Interviewer: One arginine stands out at this site, in a loop leading into a strand of the target, a bacterial DUF3408 domain-containing protein. The binder is a 93-residue minibinder.

The target sequence is MEKKDNLSLYRETFLKKTHYTARDGKQVYIPVVYHEKMLKIVQLICSNRVNISDLLCNMLEEHFRTHGEELKALYEEALLKNMEL

The starting binder is SDYPQKSFSAIVEDEDGQLYKFDAQVQRDEDNPDDFEVNTAAEVPIDANGEYLSKFVKIVLNRGAKIADYADNPVIKLALEENADKIRALLAQ

The two are predicted to dock like this:
């Protein structure tokens, strides 16, 4: 299997379209500095092939994929602590 | 939709005179090419010099939305209504 470079892997992970429709989407408040960075990614790097909603979804999905075991362990730790009450 | 998505920005003023920077990503509606869909919309209050009055931008994470879907976000709805012809012209390029 050929090794992928880090830029290709980044594009496949974070700069992909998502395919859901949400007409009652949730609203979030994001620091201005991060919104400006996300706009540059979408507009300059992606040529508007993805939108900010795609980018945020991809970042969250990758976070849960790579840190899901840590989160599960922390969740179990919290459950045990509350059972001691 | 397979139509190209484009970014649109404008300044909008609400009924109280408060200015906002509006950003959206839009594309032609696949069912009605003379209309458009909104795939992300954002607004942040600004002063008369364009300086941000908030450290946070409000982002509505819609996809495939229509102007009517922003009833709970009146600044975004106003910005879309006032700029609908410009957005259609942008998407016709």
């Amino acid at each position: 299997m050929e090794k992928k470079d880090n830029l290709s892997l980044y594009r496949e992970t974070f700069l992909k379209k998502t395919h859901y429709t949400a007409r009652d989407g949730k609203q979030v408040y994001i620091p201005v500095v991060y919104h400006e960075k996300m706009l540059k990614i979408v507009q300059l790097i992606c040529s508007n092939r993805v939108n900010i909603s795609d980018l945020l979804c991809n970042m969250l999905e990758e976070h849960f994929r790579t840190h899901g075991e840590e989160l599960k362990a922390l969740y179990e730790e919290a459950l045990l602590k509350n059972m001691e009450l | 939709s397979d139509y190209p998505q484009k970014s649109f920005s404008a300044i909008v003023e609400d009924e109280d005179g408060q200015l906002y920077k509006f950003d959206a990503q839009v594309q032609r509606d696949e069912d009605n090419p003379d209309d458009f869909e909104v795939n992300t919309a954002a607004e942040v209050p600004i002063d008369a010099n364009g300086e941000y009055l908030s450290k946070f931008v409000k982002i509505v994470l819609n996809r495939g939305a229509k102007i009517a879907d922003y009833a709970d976000n009146p600044v975004i709805k106003l910005a879309l209504e006032e700029n609908a012809d410009k957005i259609r012209a942008l998407l016709a390029q």

How do they meet?

Designer: All the structures and binding outcomes here are computed, and none is measured. That arginine, target R23, lies against binder N62 and D69. Binder residues 55 to 61 run alongside target K26 to V32, pairing backbone to backbone, while binder Q25 and T40 reach the target's V50 to S53. Each variant is compared with the parent, the best binder so far.

Interviewer: What does F56->Y/K58->A/L61->I do to the binder?

Designer: It is expected to hurt. Y56 and I61 keep the same target neighbours, but alanine cannot make K58's hydrogen bond to target Q27. That may contribute, though the three mutations can't be separated.

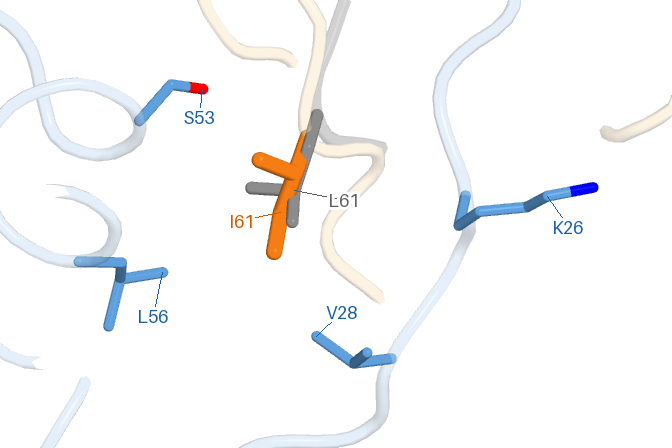
Binder L61->I beside target K26, V28, S53 and L56, with the old side chain gray, the new one orange and target residues blue. Only one of the repeated predictions is pictured each time, with dashes for its possible hydrogen bonds; the text goes by what most predictions agree on, which may be fewer bonds.

Interviewer: And Q25->R/T40->I/N62->D?

Designer: This should hurt badly, and no reliable complex is predicted. In the parent, all three residues hydrogen-bond to the target backbone: Q25 at V50 and I52, T40 at S53, and N62 at G25. Isoleucine and aspartate lack the side-chain hydrogen-bond donors they replace, which could matter.

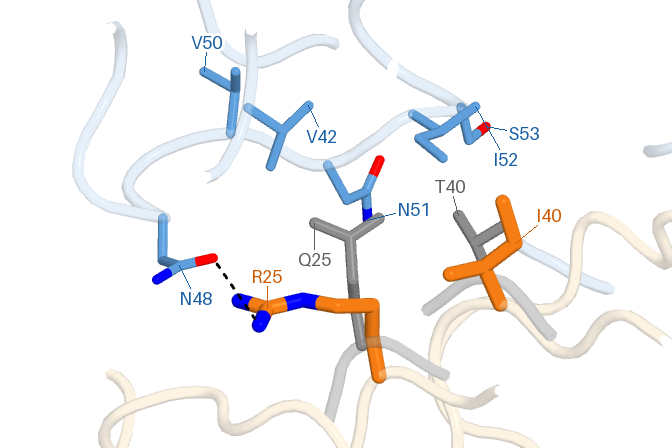
Binder Q25->R and T40->I near target N48, V50, N51, I52 and S53.

Interviewer: How about Q25->L/F56->L?

Designer: The pair is expected to hurt. L25 rests against target N48 and N51, but has no amide to bond with the backbone. On the pairing strand, L56 still touches target Y29 and P31 but loses the contact F56 has with I30.

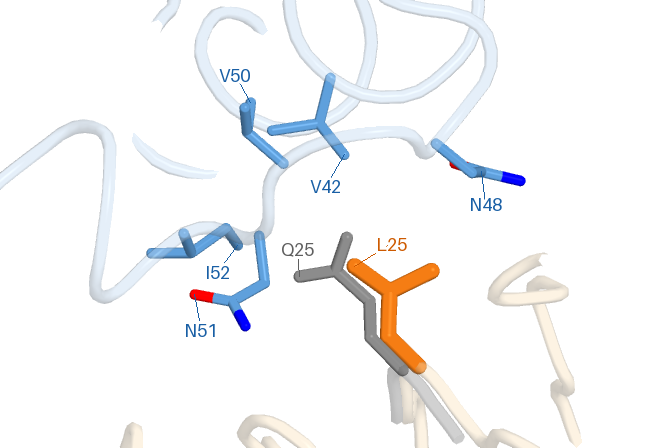
Binder Q25->L near target N48, V50, N51 and I52.

Interviewer: What about T40->D/L61->M, both in loops?

Designer: Together they are expected to help, and this becomes the parent. D40 keeps threonine's hydrogen bonds to target S53 and adds one to the I52 backbone. A small carboxylate is well suited to accepting bonds from backbone NH groups. M61 sits against target V28, S53 and L56, as leucine does.

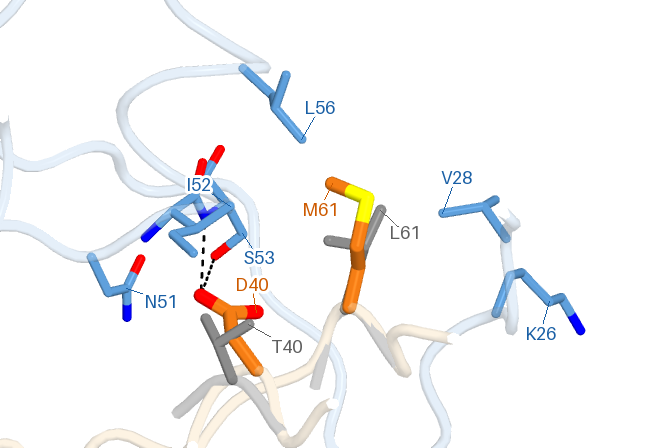
Binder L61->M and T40->D with target V28, I52, S53 and L56.

Interviewer: What happens with S54->E?

Designer: Essentially no change is predicted, so the serine stays. Either residue only brushes target V32, which probably leaves the added charge little to act on.

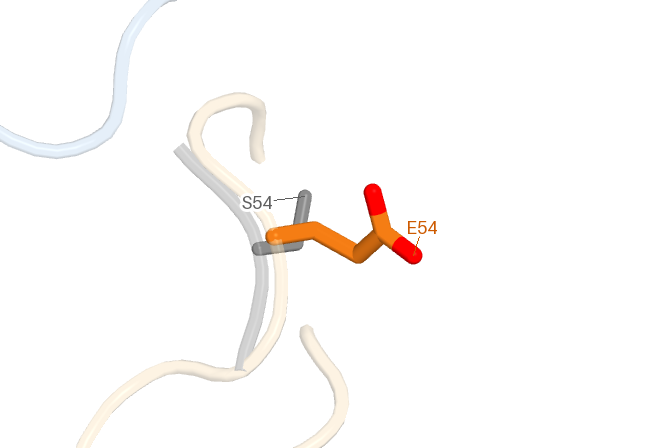
Binder S54->E, with no target residue near enough to be drawn.

Interviewer: Suppose we take M61->L, restoring the leucine.

Designer: That is expected to be neutral, and the parent keeps methionine. Leucine loses the touch on target S53 but retains V28, L56 and the backbone pairing with K26. Either hydrophobic side chain seems to serve, which points to D40 as the source of the earlier gain.

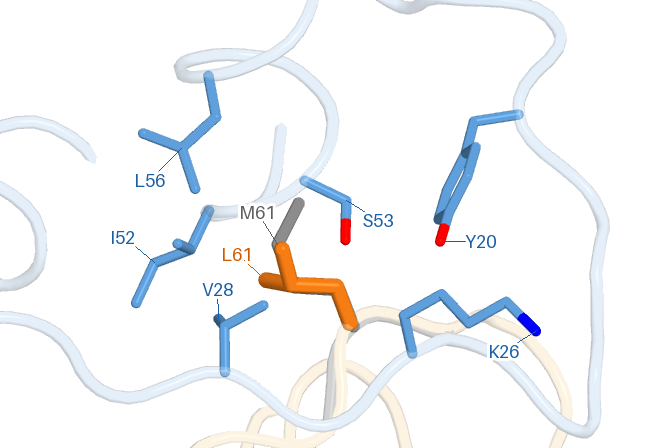
Binder M61->L beside target K26, V28, S53 and L56.

Interviewer: Where does Q25->L/M61->S/R63->M leave things?

Designer: It is expected to hurt severely, with no dependable bound structure. The variant removes Q25's amide, M61's hydrophobic bulk and the charge behind R63's salt bridge to target D54. I can't assign the damage to any one of them.

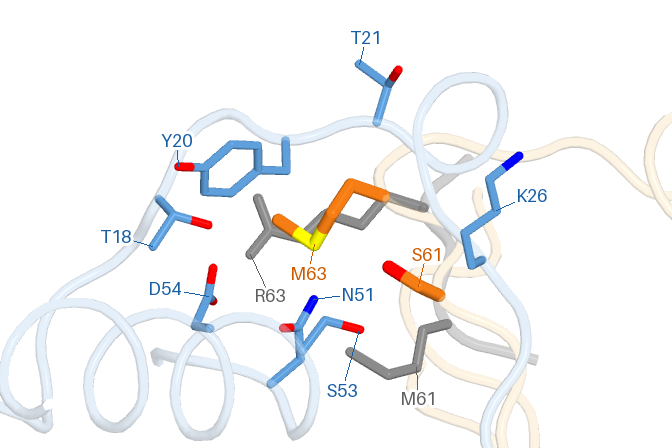
Binder R63->M and M61->S near target T18, K26, N51, S53 and D54.

Interviewer: And D40->W by itself?

Designer: The prediction is that it hurts a great deal, and the complex can't be placed with confidence. Aspartate fits closely against target I52 and S53. A bulky indole probably neither fits there nor accepts those hydrogen bonds.

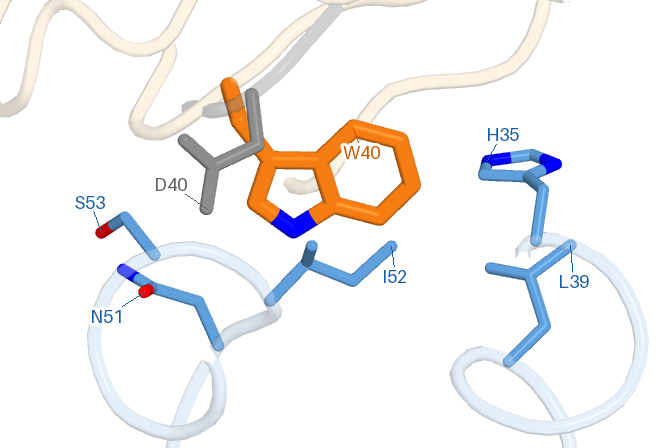
Binder D40->W near target H35, N51, I52 and S53.

Interviewer: How does I59->D/R63->D/K66->W fare?

Designer: Very poorly, as it is expected to hurt a lot. D59 hydrogen-bonds to target H35, but puts a charge beside I30 and loses isoleucine's packing with V28 and I52. D63 keeps only its backbone link to target A22, and may be repelled by D54. W66 gains contact with target R23, evidently without compensating.

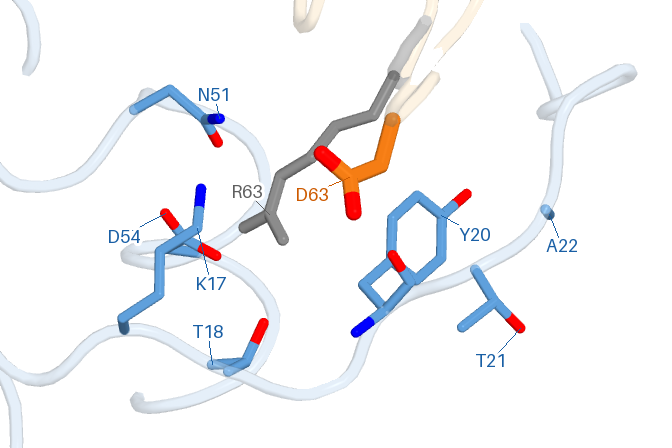
Binder R63->D near target T18, A22, N51 and D54.

Interviewer: What does R63->V do?

Designer: It is expected to help, giving a new parent. The salt bridge to target D54 and the hydrogen bonds to T18 and N51 disappear. In exchange, valine nestles against target Y20 and T21, and its backbone bonds to T21 as well as A22. Binder M61 also gains a backbone bond to target Y20. I infer that a close fit to this loop is worth more than a flexible charge pair.

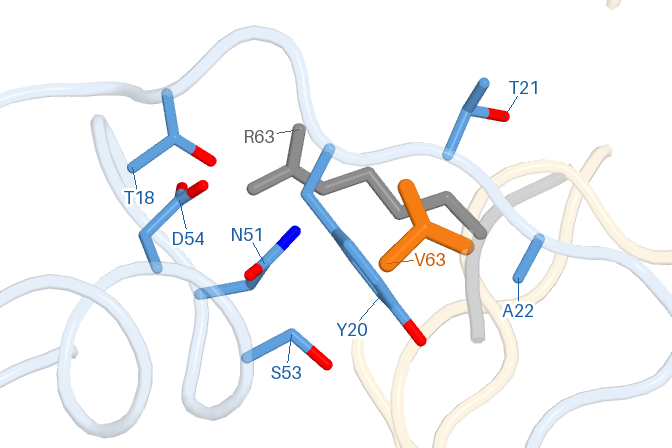
Binder R63->V with target Y20, T21, A22 and D54.

Interviewer: In the same loop, what of N62->Y/V63->A?

Designer: Expect that to hurt heavily. Y62 touches target R23 and G25, but loses asparagine's hydrogen bonds to the D24 and G25 backbone. A63 only grazes target A22 and R23, giving up valine's hold on Y20 and T21. Both seem to loosen the grip on the loop.

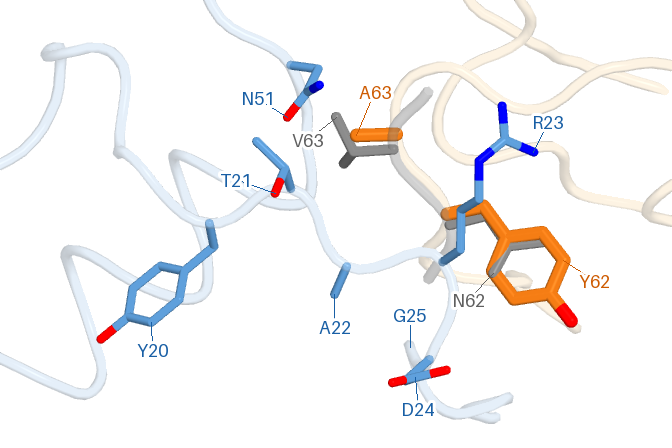
Binder N62->Y and V63->A along target Y20 to G25.

Interviewer: And K55->D?

Designer: The charge reversal is expected to hurt. Both residues make the same backbone bond to target V32, so the local contacts don't explain it. Farther along, binder M61 loses its bond to target Y20.

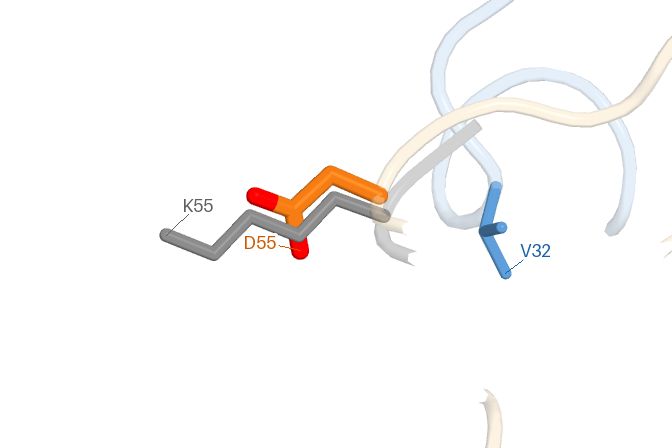
Binder K55->D beside target V32.

Interviewer: What about A42->R/I59->E, both in strands?

Designer: They should hurt considerably. R42 leans on target H35, which alanine hardly reaches, and E59 hydrogen-bonds to it. But E59 also brings a carboxylate among target V28, I30 and I52. As with aspartate, burying that charge is a plausible cost, though neither appears alone.

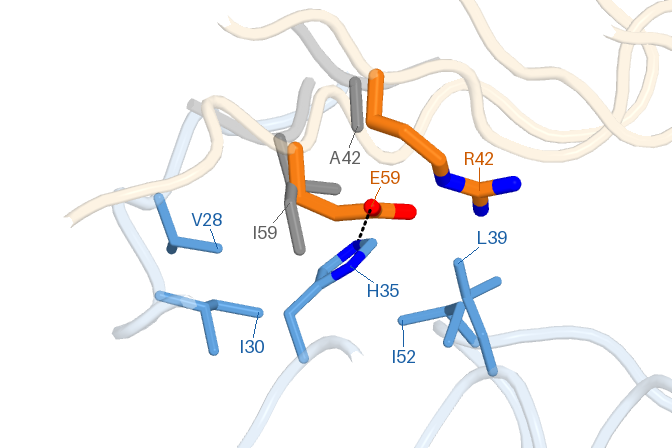
Binder I59->E and A42->R near target V28, I30, H35 and I52.

Interviewer: What comes of G64->Y?

Designer: It is expected to hurt. Glycine scarcely meets the target, whereas tyrosine contacts T21 and bonds through its backbone to R23. However, binder V63 loses its bond to target T21, and binder D69 loses its salt bridge to R23. The loop may need glycine's small size or flexibility.

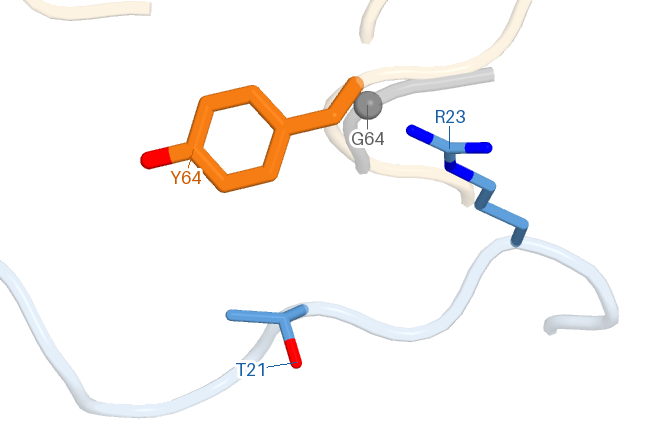
Binder G64->Y beside target T21 and R23.

Interviewer: How about D40->Y/F56->N/K58->R?

Designer: This combination is predicted to hurt greatly. Y40 reaches target H35 and abandons aspartate's hydrogen bonds to I52 and S53. N56 loses contact with target P31, while R58 adds a bond to Y29. The tryptophan result makes the large ring at 40 a likely contributor.

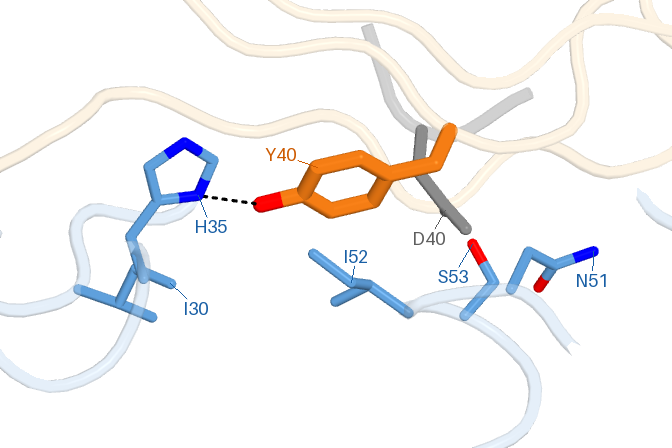
Binder D40->Y near target H35, I52 and S53.

Interviewer: And Q25->H/F56->Y/A65->S?

Designer: Those are expected to hurt substantially. H25 keeps the hydrogen bond to target N48 but loses the one to the V50 backbone, and binder D40 loses its bond to the target S53 side chain. Y56 keeps phenylalanine's contacts, and S65 has no lasting ones. Disruption of that polar cluster is my best guess.

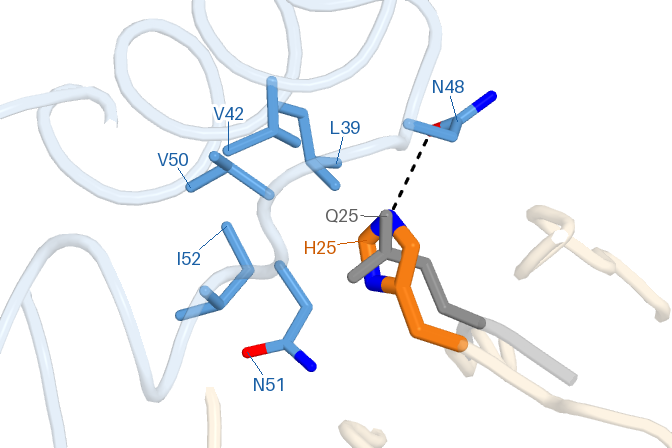
Binder Q25->H near target N48, V50 and N51.

Interviewer: What does S7->T/D69->N do?

Designer: It is expected to hurt sharply, conservative though it looks. T7 still bonds to target N48 but loses serine's bond to Q43. N69 trades the salt bridge with target R23 for a bond to its backbone. Binder M61 also loses its backbone links to target Y20 and K26, so the disturbance seems to spread.

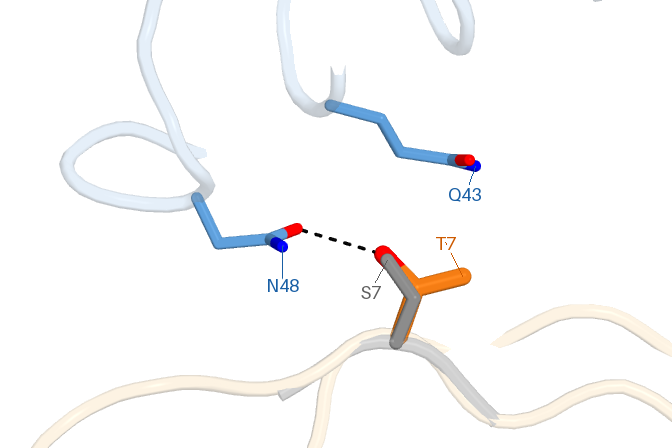
Binder S7->T beside target Q43 and N48.

Interviewer: What about F56->H/V63->R?

Designer: That pairing should hurt. H56 keeps the contacts with target Y29, I30 and P31, though its ring is more polar. R63 regains the salt bridge to target D54 but lacks valine's backbone bond to T21, and binder N62 loses its bonds to target D24 and G25. This fits the earlier preference for valine, although histidine may share the cost.

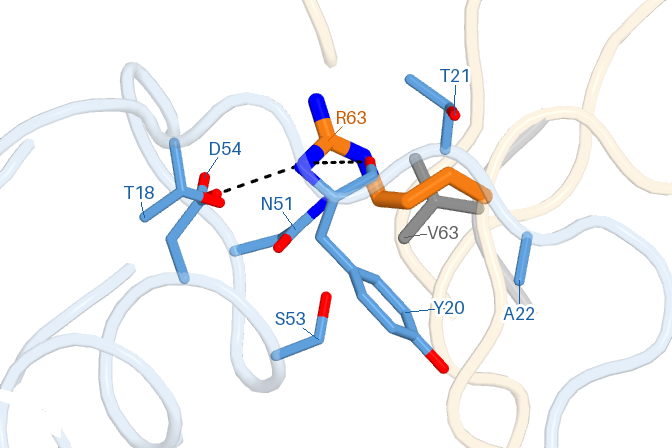
Binder V63->R with target Y20, T21, N51 and D54.

Interviewer: And E43->I/K55->D/I59->L?

Designer: The set is expected to help, and it is carried forward. L59 keeps the backbone pairing and lies against target V28 and I30, where the parent's isoleucine touches I30 and H35. Binder A42 now meets target H35. Position 43 has no stable target contact with either residue, and D55 keeps the backbone bond to target V32. Since K55->D alone is unfavourable, the other mutations presumably offset it or change its effect, but neither is isolated.

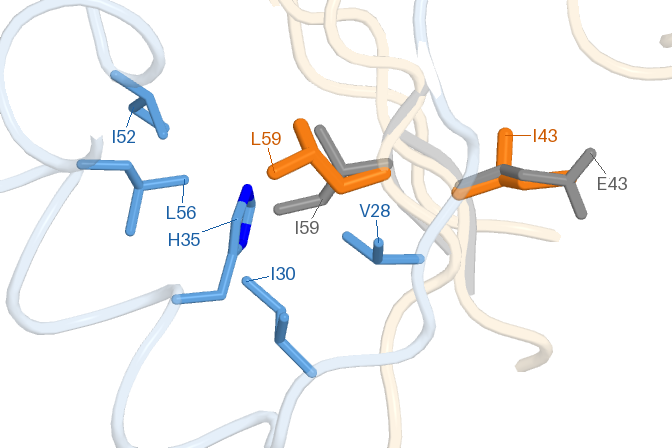
Binder I59->L and E43->I, with target V28, I30, H35 and I52.

Interviewer: Which design comes out best overall?

Designer: That last variant, carrying T40->D/E43->I/K55->D/I59->L/L61->M/R63->V. Its predicted binding is far better than the starting binder's, and the modelled interface is confident.

Its sequence is SDYPQKSFSAIVEDEDGQLYKFDAQVQRDEDNPDDFEVNDAAIVPIDANGEYLSDFVKLVMNVGAKIADYADNPVIKLALEENADKIRALLAQ

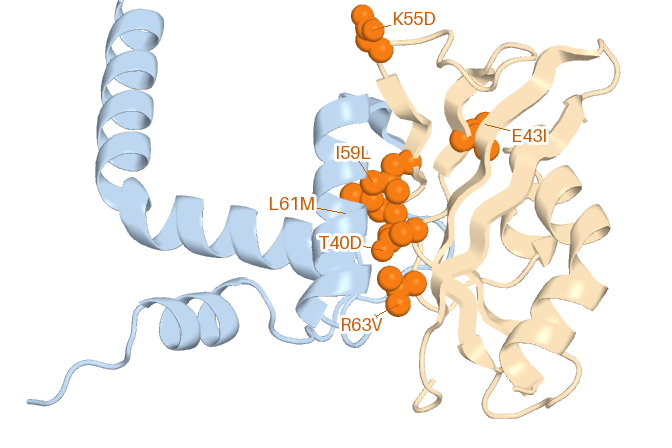
The final complex, with the target pale blue, the binder pale orange and side chains that differ from the start as orange spheres.

Interviewer: So what does this target want from a binder?

Designer: The predictions favour a strand paired with target K26 to V32, with hydrophobic side chains along it: phenylalanine at binder 56, valine at 57, leucine or isoleucine at 59, and methionine or leucine at 61. The clearest preferences are aspartate at binder 40, bonding to target I52 and S53, and compact valine at 63, against target Y20 and T21.

They also favour keeping glycine at binder 64. Binder S7, Q25, N62 and D69 supply polar contacts that look worth preserving, including D69's salt bridge to target R23, though these are only changed in combinations. They disfavour large rings at binder 40 and 64 and, less certainly, acidic residues at 59. An added contact is unlikely to pay if it disrupts the hydrogen bonds to the target's backbone.